Biochemist: The target is large ribosomal subunit protein uL14 from Thermoplasma volcanium, with this sequence: MKGIAGREIRGLPLGANIVCADNTGARSISLIDVKAYHGKARRIPAAGVGDMFIASVKKGTPEMRSKVVYAVVIRQKRPYRRPDGTMVEFEDNAAVLVTPDGEVRGSEIKGPVAREAAERWPRIAAIASIIV

The starting minibinder is: DFFERAERIFKAFFDAIDDDEELSEEEIREIAKELVAIIAEFHGDLSEEEKEEMVEIYVRMMEEEVEENQ

The two are predicted to dock like this:
């Protein structure tokens, strides 16, 4: 077993382009920092499904564009392995905007929400239509 | 405040793009360095190597936005 097992399947790296799946007016966001950074030996932070991160809004309504916001990853393209050995892979990288306290900023989520995000964030689970 | 400082940087960057200002690679790099400096204050413990890697990532991110605006 190599010493950095699972590292490359954990999530979205710094600079990643992410779809905003809620109805806040943000359409596209960029990951600029990670609030909860795992592994201090890692050089650049990354965020996986269910992780909160800090992003800039690239595209959206004029009021949202250029804002710096907290968000939670709800889907990731990079495959990851669940404890039961199942490999999970989504069609896109997606997130929803939250407050620092974990409250959702929107009222609707487009598309499925990864189980890991829904389990960790009850407010996200409450507005998710499909949890996978 | 970290969020206010970061938002000011992104606001200035997007305003420049929207006004069709010609941002050179060096100007974009200076903006990225300013952003990394703010992040380093927020986290408090980034190595020089990590800062250099982050600058390069933000430069690519910003250059991509410039290209999309054209």
């Amino acid at each position: 077993m190599k010493g950095i097992a699972g590292r490359e399947i954990r999530g979205l790296p710094l600079g990643a382009n992410i779809v905003c799946a809620d109805n806040t007016g943000a359409r596209s966001i960029s990951l600029i920092d990670v609030k909860a950074y795992h592994g201090k030996a890692r050089r650049i932070p990354a965020a996986g499904v269910g992780d909160m991160f800090i992003a800039s809004v690239k595209k959206g309504t004029p009021e949202m564009r250029s804002k710096v916001v907290y968000a939670v990853v709800i889907r990731q393209k990079r495959p990851y392995r669940r404890p039961d050995g199942t490999m999970v892979e989504f069609e896109d990288n997606a997130a929803v905007l939250v407050t620092p306290d974990g409250e959702v900023r929107g009222s609707e989520i487009k598309g499925p929400v990864a189980r890991e995000a829904a389990e960790r964030w009850p407010r996200i689970a409450a507005i998710a239509s499909i949890i996978v | 405040d970290f969020f206010e400082r970061a938002e000011r940087i992104f606001k200035a960057f997007f305003d420049a793009i929207d006004d069709d200002e010609e941002l050179s690679e060096e100007e974009i790099r200076e903006i990225a360095k300013e952003l990394v400096a703010i992040i380093a204050e927020f986290h408090g413990d980034l190595s020089e190597e990590e800062k250099e890697e982050m600058v390069e990532i933000y430069v690519r991110m910003m250059e991509e936005e410039v290209e999309e605006n054209q």

Structural biologist: All the structures and binding effects discussed here come from computation, not measurement.

Biochemist: What happens when the binder takes p.Phe14His and p.Glu68Gly?

Structural biologist: The pair is predicted to be deleterious, and the binder sits differently. Its Phe14, in helix 1, rests against target Arg65 and Ser66, whereas the more polar histidine only grazes target His38. Glycine at 68 gives up a faint contact with target Lys59 and may also loosen helix 3. The starting design stays.

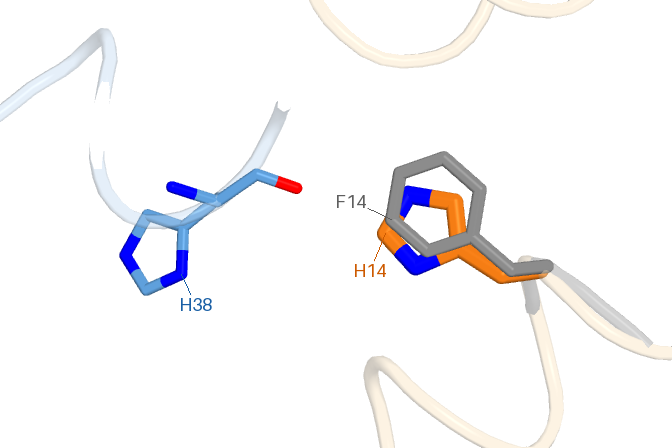
The p.Phe14His change near target His38, with the old binder overlaid on the new pose; close-ups show old side chains in gray, new ones in orange and target residues in blue. Only one of the repeated predictions is pictured each time, with dashes for its possible hydrogen bonds; the text goes by what most predictions agree on, which may be fewer bonds.

Biochemist: What about p.Glu49Lys with p.Ile57Leu, both in helix 3?

Structural biologist: A large predicted loss. Binder position 49 makes no lasting contact either way, and Leu57 meets target Leu14 and Ile44 just as isoleucine does. Nearby, however, binder Glu53 loses target Ile44 and binder Met54 loses target Leu14. Leucine's different branching may disturb this patch, though the charge reversal could also matter.

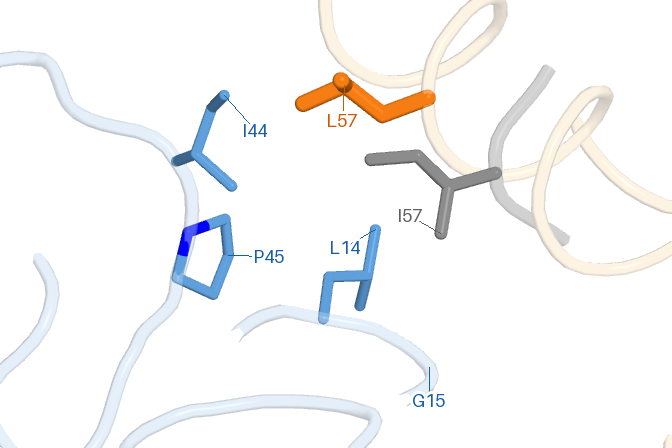
The p.Ile57Leu change beside target Leu14 and Ile44.

Biochemist: And p.Glu53Leu with p.Ile57Glu?

Structural biologist: That variant is predicted to bind far more weakly, and no reliable placement emerges. Originally, both binder residues lean on target Ile44, with Ile57 also reaching target Leu14. Putting a carboxylate against those hydrophobic side chains is a plausible cost, but there are no trustworthy new contacts to confirm it.

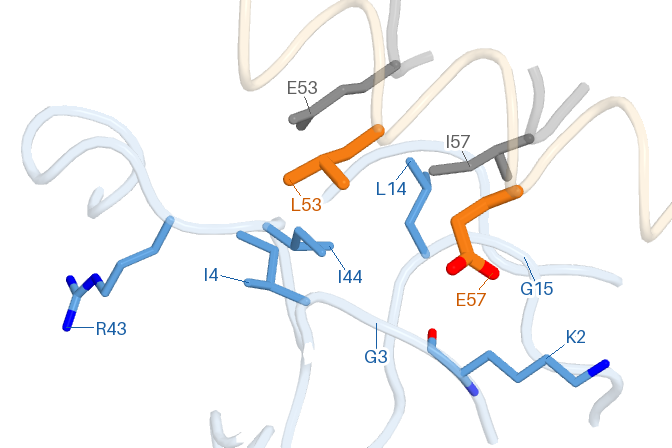
The p.Ile57Glu and p.Glu53Leu changes with target Leu14, Arg43 and Ile44.

Biochemist: How do p.Met54Arg and p.Glu65Trp fare?

Structural biologist: They are predicted to be beneficial. Binder Arg54 gives up methionine's contact with target Ile44, but keeps target Leu14 and adds a salt bridge to target Asp33. Binder Trp65 trades a salt bridge with target Lys58 for packing against that lysine and target Ser30. Arginine offers a greasy stem with a charged tip, and tryptophan a broad face, so either could help. This becomes the best design so far.

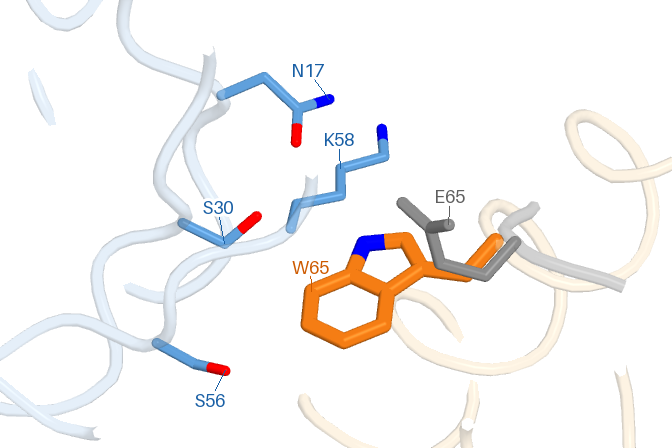
The p.Glu65Trp change with target Ser30, Ser56 and Lys58.

Biochemist: On that background, what do p.Ala6Val and p.His43Tyr do?

Structural biologist: The prediction is strongly deleterious, with a shifted pose. Binder residue 6 moves from target Val68 to Ile32. In helix 2, Tyr43 keeps histidine's hydrogen bond to target Asp33 but packs against target Ala41 instead of Asp33 and Lys35. Helix 3 gains contacts, while binder Glu7 loses its hydrogen bond to the target Val68 backbone. The added bulk may push helix 1 out of register.

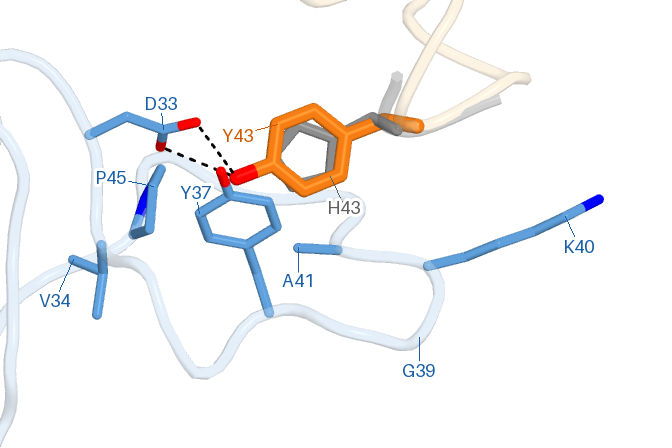
The p.His43Tyr change with target Asp33, Tyr37 and Ala41, the old binder overlaid on the new pose.

Biochemist: What about p.His43Arg with p.Tyr58Phe?

Structural biologist: This variant is predicted to bind more tightly, and both changes carry forward. Binder Arg43 replaces histidine's hydrogen bond to target Asp33 with a salt bridge, and also hydrogen-bonds to the backbone of target Val34 and Tyr37. Its long side chain and multiple donors seem well matched to these oxygens. Binder Phe58 sacrifices a hydrogen bond to the target Ile32 backbone, but lies against both Ile32 and Leu14 of the target.

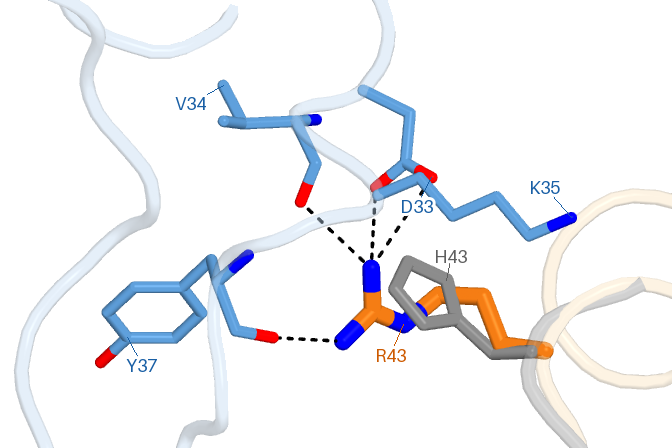
The p.His43Arg change with target Asp33, Val34 and Tyr37.

Biochemist: How does the best design so far respond to p.Phe14Tyr and p.Ile57Ala?

Structural biologist: With a predicted loss. Binder Tyr14 retains phenylalanine's packing and adds hydrogen bonds to target Ser56 and Arg65, but Ala57 hardly reaches target Leu14 and Ile44, which isoleucine covers. Binder Phe3 and Phe10 also shed some packing. The new polar contacts apparently cannot make up for the lost hydrophobic ones.

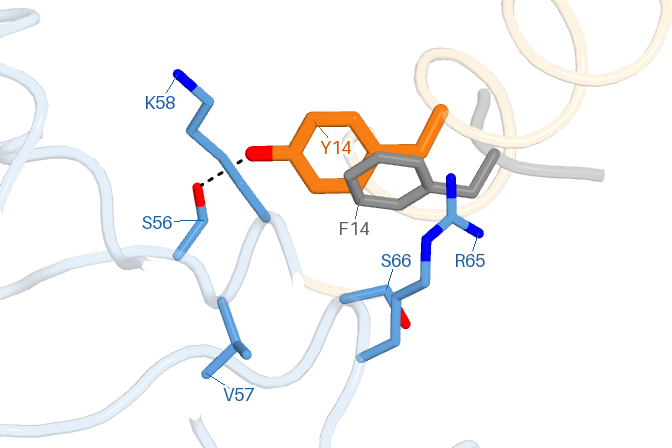
The p.Phe14Tyr change with target Ser56, Lys58, Arg65 and Ser66.

Biochemist: And p.Lys11Glu with p.Arg54Met?

Structural biologist: Much weaker binding is predicted. Binder residue 11 merely brushes target Ser66 with either charge. Restoring Met54 keeps target Leu14 and exchanges target Pro45 for Ile44, but removes the salt bridge to target Asp33; binder Ile57 also loses target Ile44. That suggests Arg54 matters, although Glu11 may share the blame.

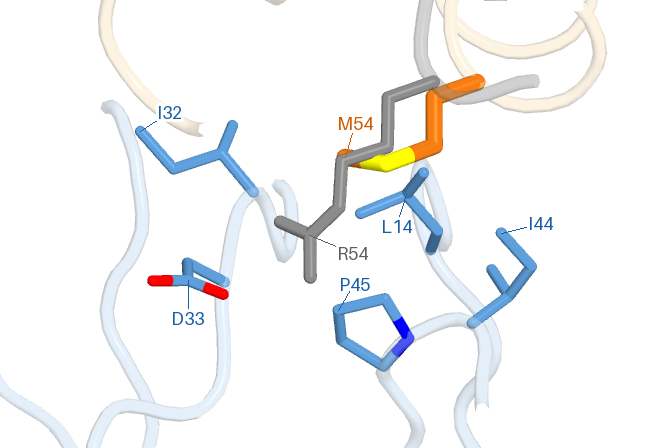
The p.Arg54Met change with target Leu14, Asp33, Ile44 and Pro45.

Biochemist: What comes of p.Glu7Tyr and p.Trp65Glu?

Structural biologist: They are predicted to be heavily deleterious. Binder Glu7 lies along target Lys67 and Val68 and hydrogen-bonds to the Val68 backbone; tyrosine only packs against target Ser66. Binder Glu65 regains the salt bridge to target Lys58 but loses tryptophan's contact with target Ser30. A polar anchor and a broad packing surface disappear together, so either could be responsible.

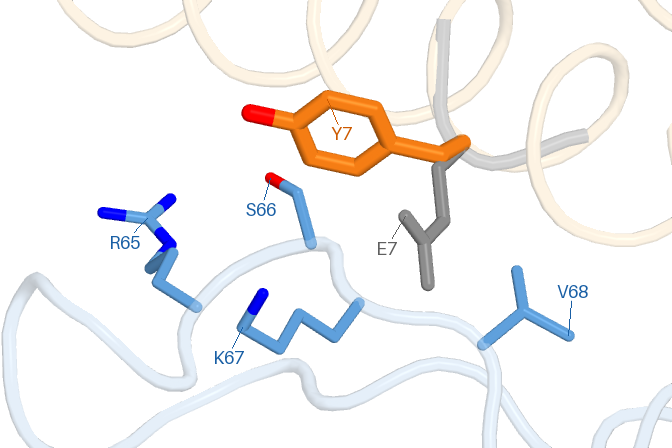
The p.Glu7Tyr change with target Ser66, Lys67 and Val68.

Biochemist: What about p.Phe2Lys and p.Phe10His, in helix 1?

Structural biologist: The result is a large predicted loss. Binder Phe2 covers target Ile54, while lysine finds no stable partner, and binder Phe42 loses that isoleucine too. Binder His10 keeps target Ser56 and Ser66 but lets go of Ile32 and Val68. Despite new hydrogen bonds from helix 3, polar residues seem poor covers for these hydrophobic strand residues.

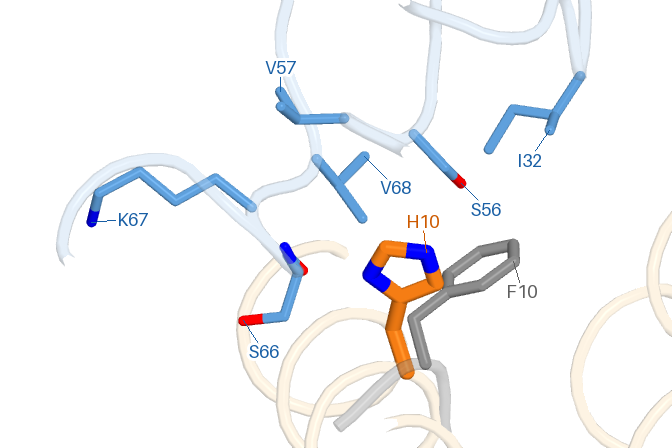
The p.Phe10His change with target Ile32, Ser56, Ser66 and Val68.

Biochemist: And p.Asp18Ser with p.Arg43Tyr?

Structural biologist: Predicted binding weakens sharply. Short, neutral Ser18 in the binder cannot keep aspartate's salt bridge to target Arg65. Binder Tyr43 settles against target Lys35 and His38, abandoning the Asp33 salt bridge and the hydrogen bonds to the Val34 and Tyr37 backbone. A new salt bridge between binder Glu68 and target Lys59 apparently does not compensate.

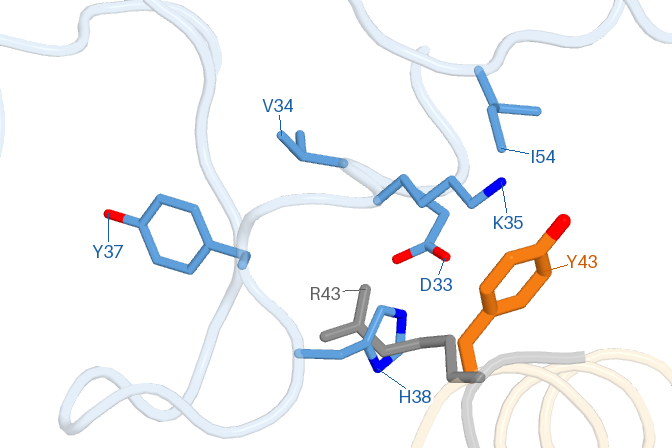
The p.Arg43Tyr change with target Asp33, Lys35, Tyr37 and His38.

Biochemist: What is the effect of p.Glu30Gln and p.Phe42Met, in helix 2?

Structural biologist: They are predicted to be neutral, so neither is adopted. Binder residue 30 has no persistent target contact before or after. Binder Met42 loses phenylalanine's contact with target Lys35 but still covers target Ile54, suggesting that a flexible hydrophobic side chain can stand in for the ring.

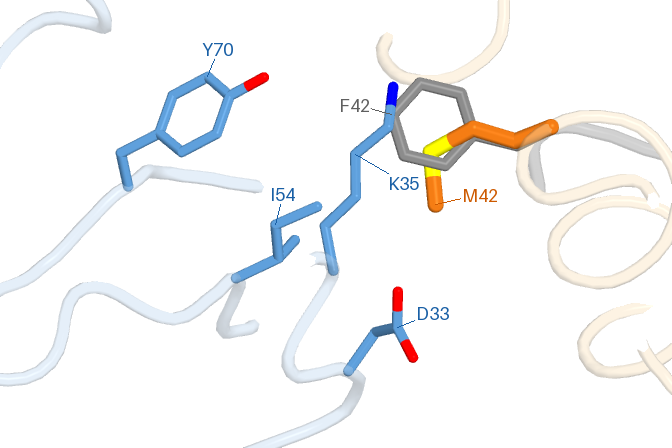
The p.Phe42Met change with target Lys35 and Ile54.

Biochemist: How about p.Phe10Ala with p.Ile39Glu?

Structural biologist: The combination is predicted to be severely deleterious, and its pose is uncertain. Alanine removes the binder ring that spans target Ile32, Ser56, Ser66 and Val68. Binder Ile39 lightly touches target Ile32 and Asp33, so glutamate could bring like charges together. Both explanations remain conjecture without a dependable structure.

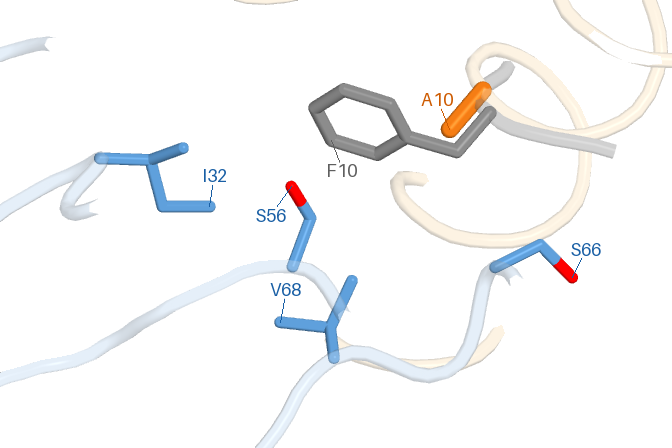
The p.Phe10Ala change with target Ile32, Ser56, Ser66 and Val68, the variant overlaid on the earlier design's pose.

Biochemist: What do p.Phe14Leu and p.Glu68Asp give?

Structural biologist: A predicted gain, making this the best design so far. Binder Leu14 keeps target Arg65 and Ser66 while releasing target Lys58. Binder Asp68 retains glutamate's salt bridge to that lysine and now packs against it too. Binder Met61 gains contact with target Ser30 and Ile32, and binder Trp65 hydrogen-bonds to Ser30. The smaller side chains may let helix 3 settle closer, though their contributions cannot be separated.

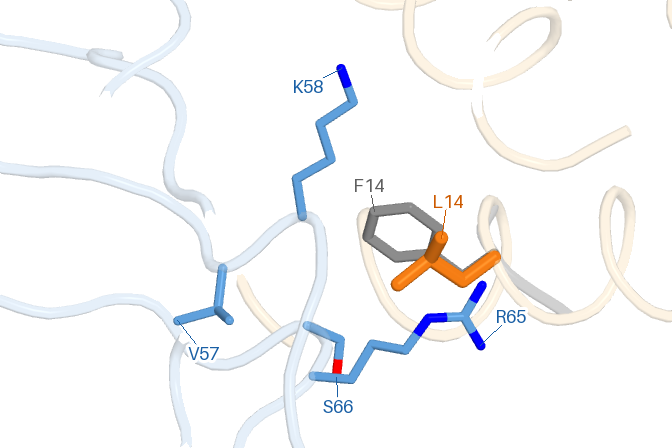
The p.Phe14Leu change with target Lys58, Arg65 and Ser66.

Biochemist: From there, what about p.Arg43Val and p.Phe58Leu?

Structural biologist: The variant is predicted to bind much more weakly. Binder Val43 only skims target Asp33, lacking both the reach and the donors for arginine's salt bridge and backbone hydrogen bonds. Binder Leu58 holds target Leu14 but no longer bridges to Ile32. Polar and hydrophobic contacts are lost at once.

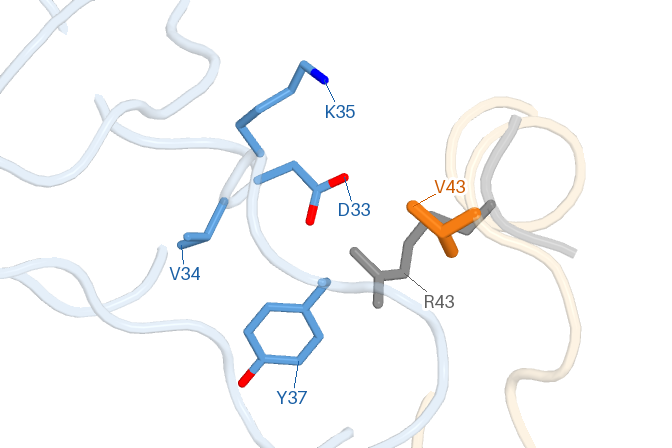
The p.Arg43Val change with target Asp33, Val34 and Tyr37.

Biochemist: And p.Glu7Phe with p.Trp65Phe?

Structural biologist: Another large predicted loss, with no convincing pose. Phenylalanine's side chain can supply neither binder Glu7's hydrogen bond to the target Val68 backbone nor binder Trp65's to target Ser30. It is also smaller than the indole that spreads across target Ser30, Ser56, Val57 and Lys58. Aromatic character alone may be insufficient at these sites.

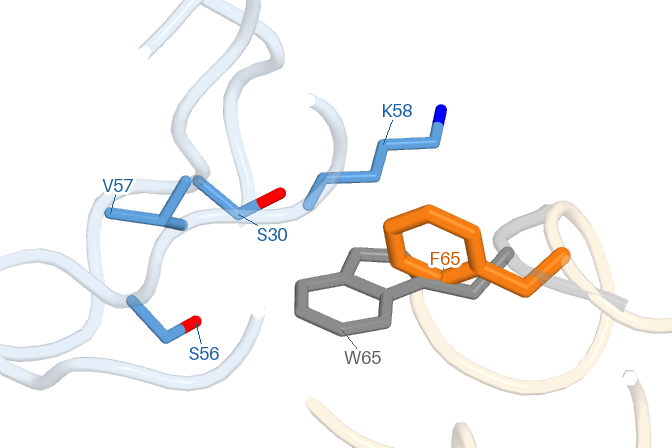
The p.Trp65Phe change with target Ser30, Ser56, Val57 and Lys58, the variant overlaid on the earlier design's pose.

Biochemist: What happens with p.Phe2Val and p.Met61Leu?

Structural biologist: They are predicted to be markedly deleterious. Binder Val2 loses phenylalanine's hold on target Ile54. Binder Leu61 keeps target Gly15 and Ser30 but misses Ile32, and binder Asn69 loses a hydrogen bond to target Arg65. Both replacements are hydrophobic, so reach and shape probably matter as well.

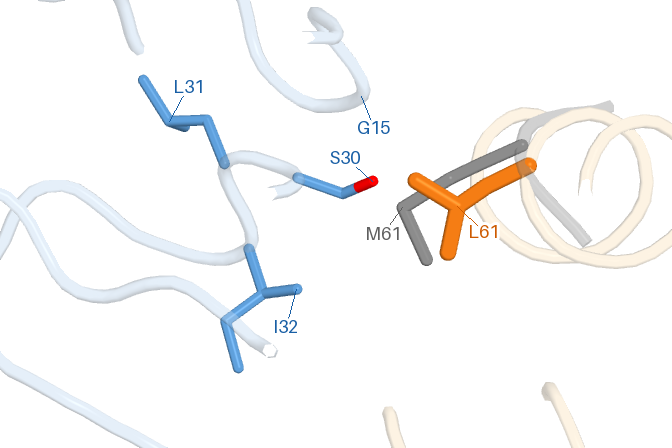
The p.Met61Leu change with target Gly15, Ser30 and Ile32.

Biochemist: And p.Asp18Glu with p.Phe58Thr?

Structural biologist: Weaker binding is predicted. Binder Glu18 preserves the salt bridge to target Arg65, whereas small, polar Thr58 loses the ring's contacts with target Leu14 and Ile32. The lost packing is the likelier cause, and the variant is set aside.

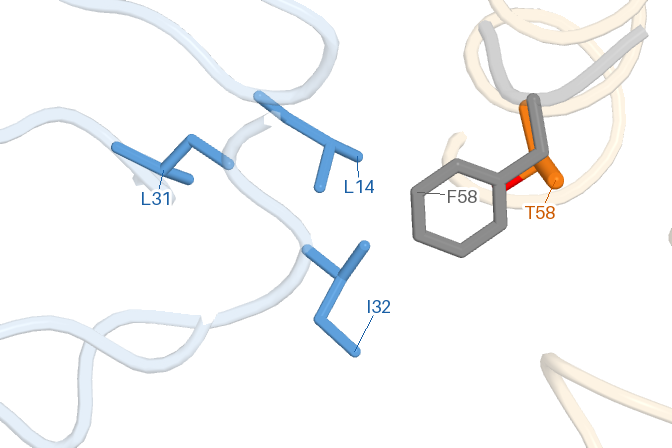
The p.Phe58Thr change with target Leu14, Leu31 and Ile32.

Biochemist: Which design is best overall?

Structural biologist: The one carrying p.Phe14Leu, p.His43Arg, p.Met54Arg, p.Tyr58Phe, p.Glu65Trp and p.Glu68Asp. It is predicted to bind far more tightly than the starting design, with a confidently modelled interface. Its sequence is: DFFERAERIFKAFLDAIDDDEELSEEEIREIAKELVAIIAEFRGDLSEEEKEERVEIFVRMMEEWVEDNQ

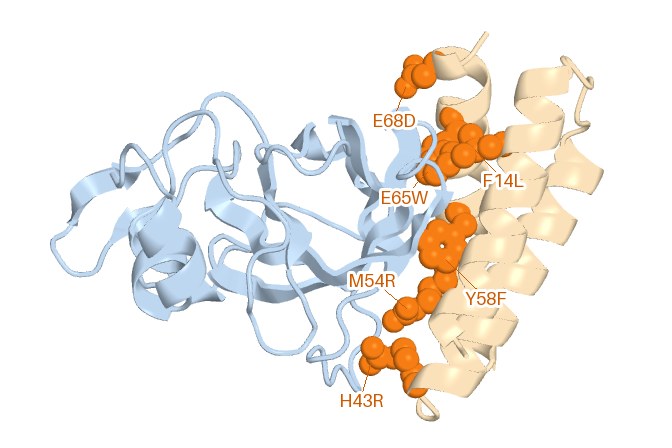
The whole final complex, with the target pale blue, the binder pale orange and side chains that differ from the start as orange spheres.

Biochemist: What does this target want from a binder?

Structural biologist: The predictions favor broad hydrophobic coverage bordered by polar anchors, although paired changes make each individual preference an inference. Binder Phe2, Phe3 and Phe42 cover target Ile54, with methionine apparently tolerated at 42. Binder Phe10, Phe58 and Met61 gather around target Ile32, binder Ile57 covers target Leu14 and Ile44, and binder Leu14 rests on target Arg65 and Ser66.

Arginines are favored at binder positions 43 and 54, both pairing with target Asp33. Acidic residues at binder 18 and 68 meet target Arg65 and Lys58, while binder Glu7 holds the target Val68 backbone. Binder position 65 favors tryptophan, which combines wide packing with a hydrogen bond to target Ser30.

The predictions argue against shrinking or adding polarity to the main hydrophobic contacts at binder positions 2, 10, 57 and 58, replacing either arginine, or putting an aromatic ring at 7. Even leucine at 57, 58 or 61 accompanies predicted losses, so shape appears to count alongside hydrophobicity.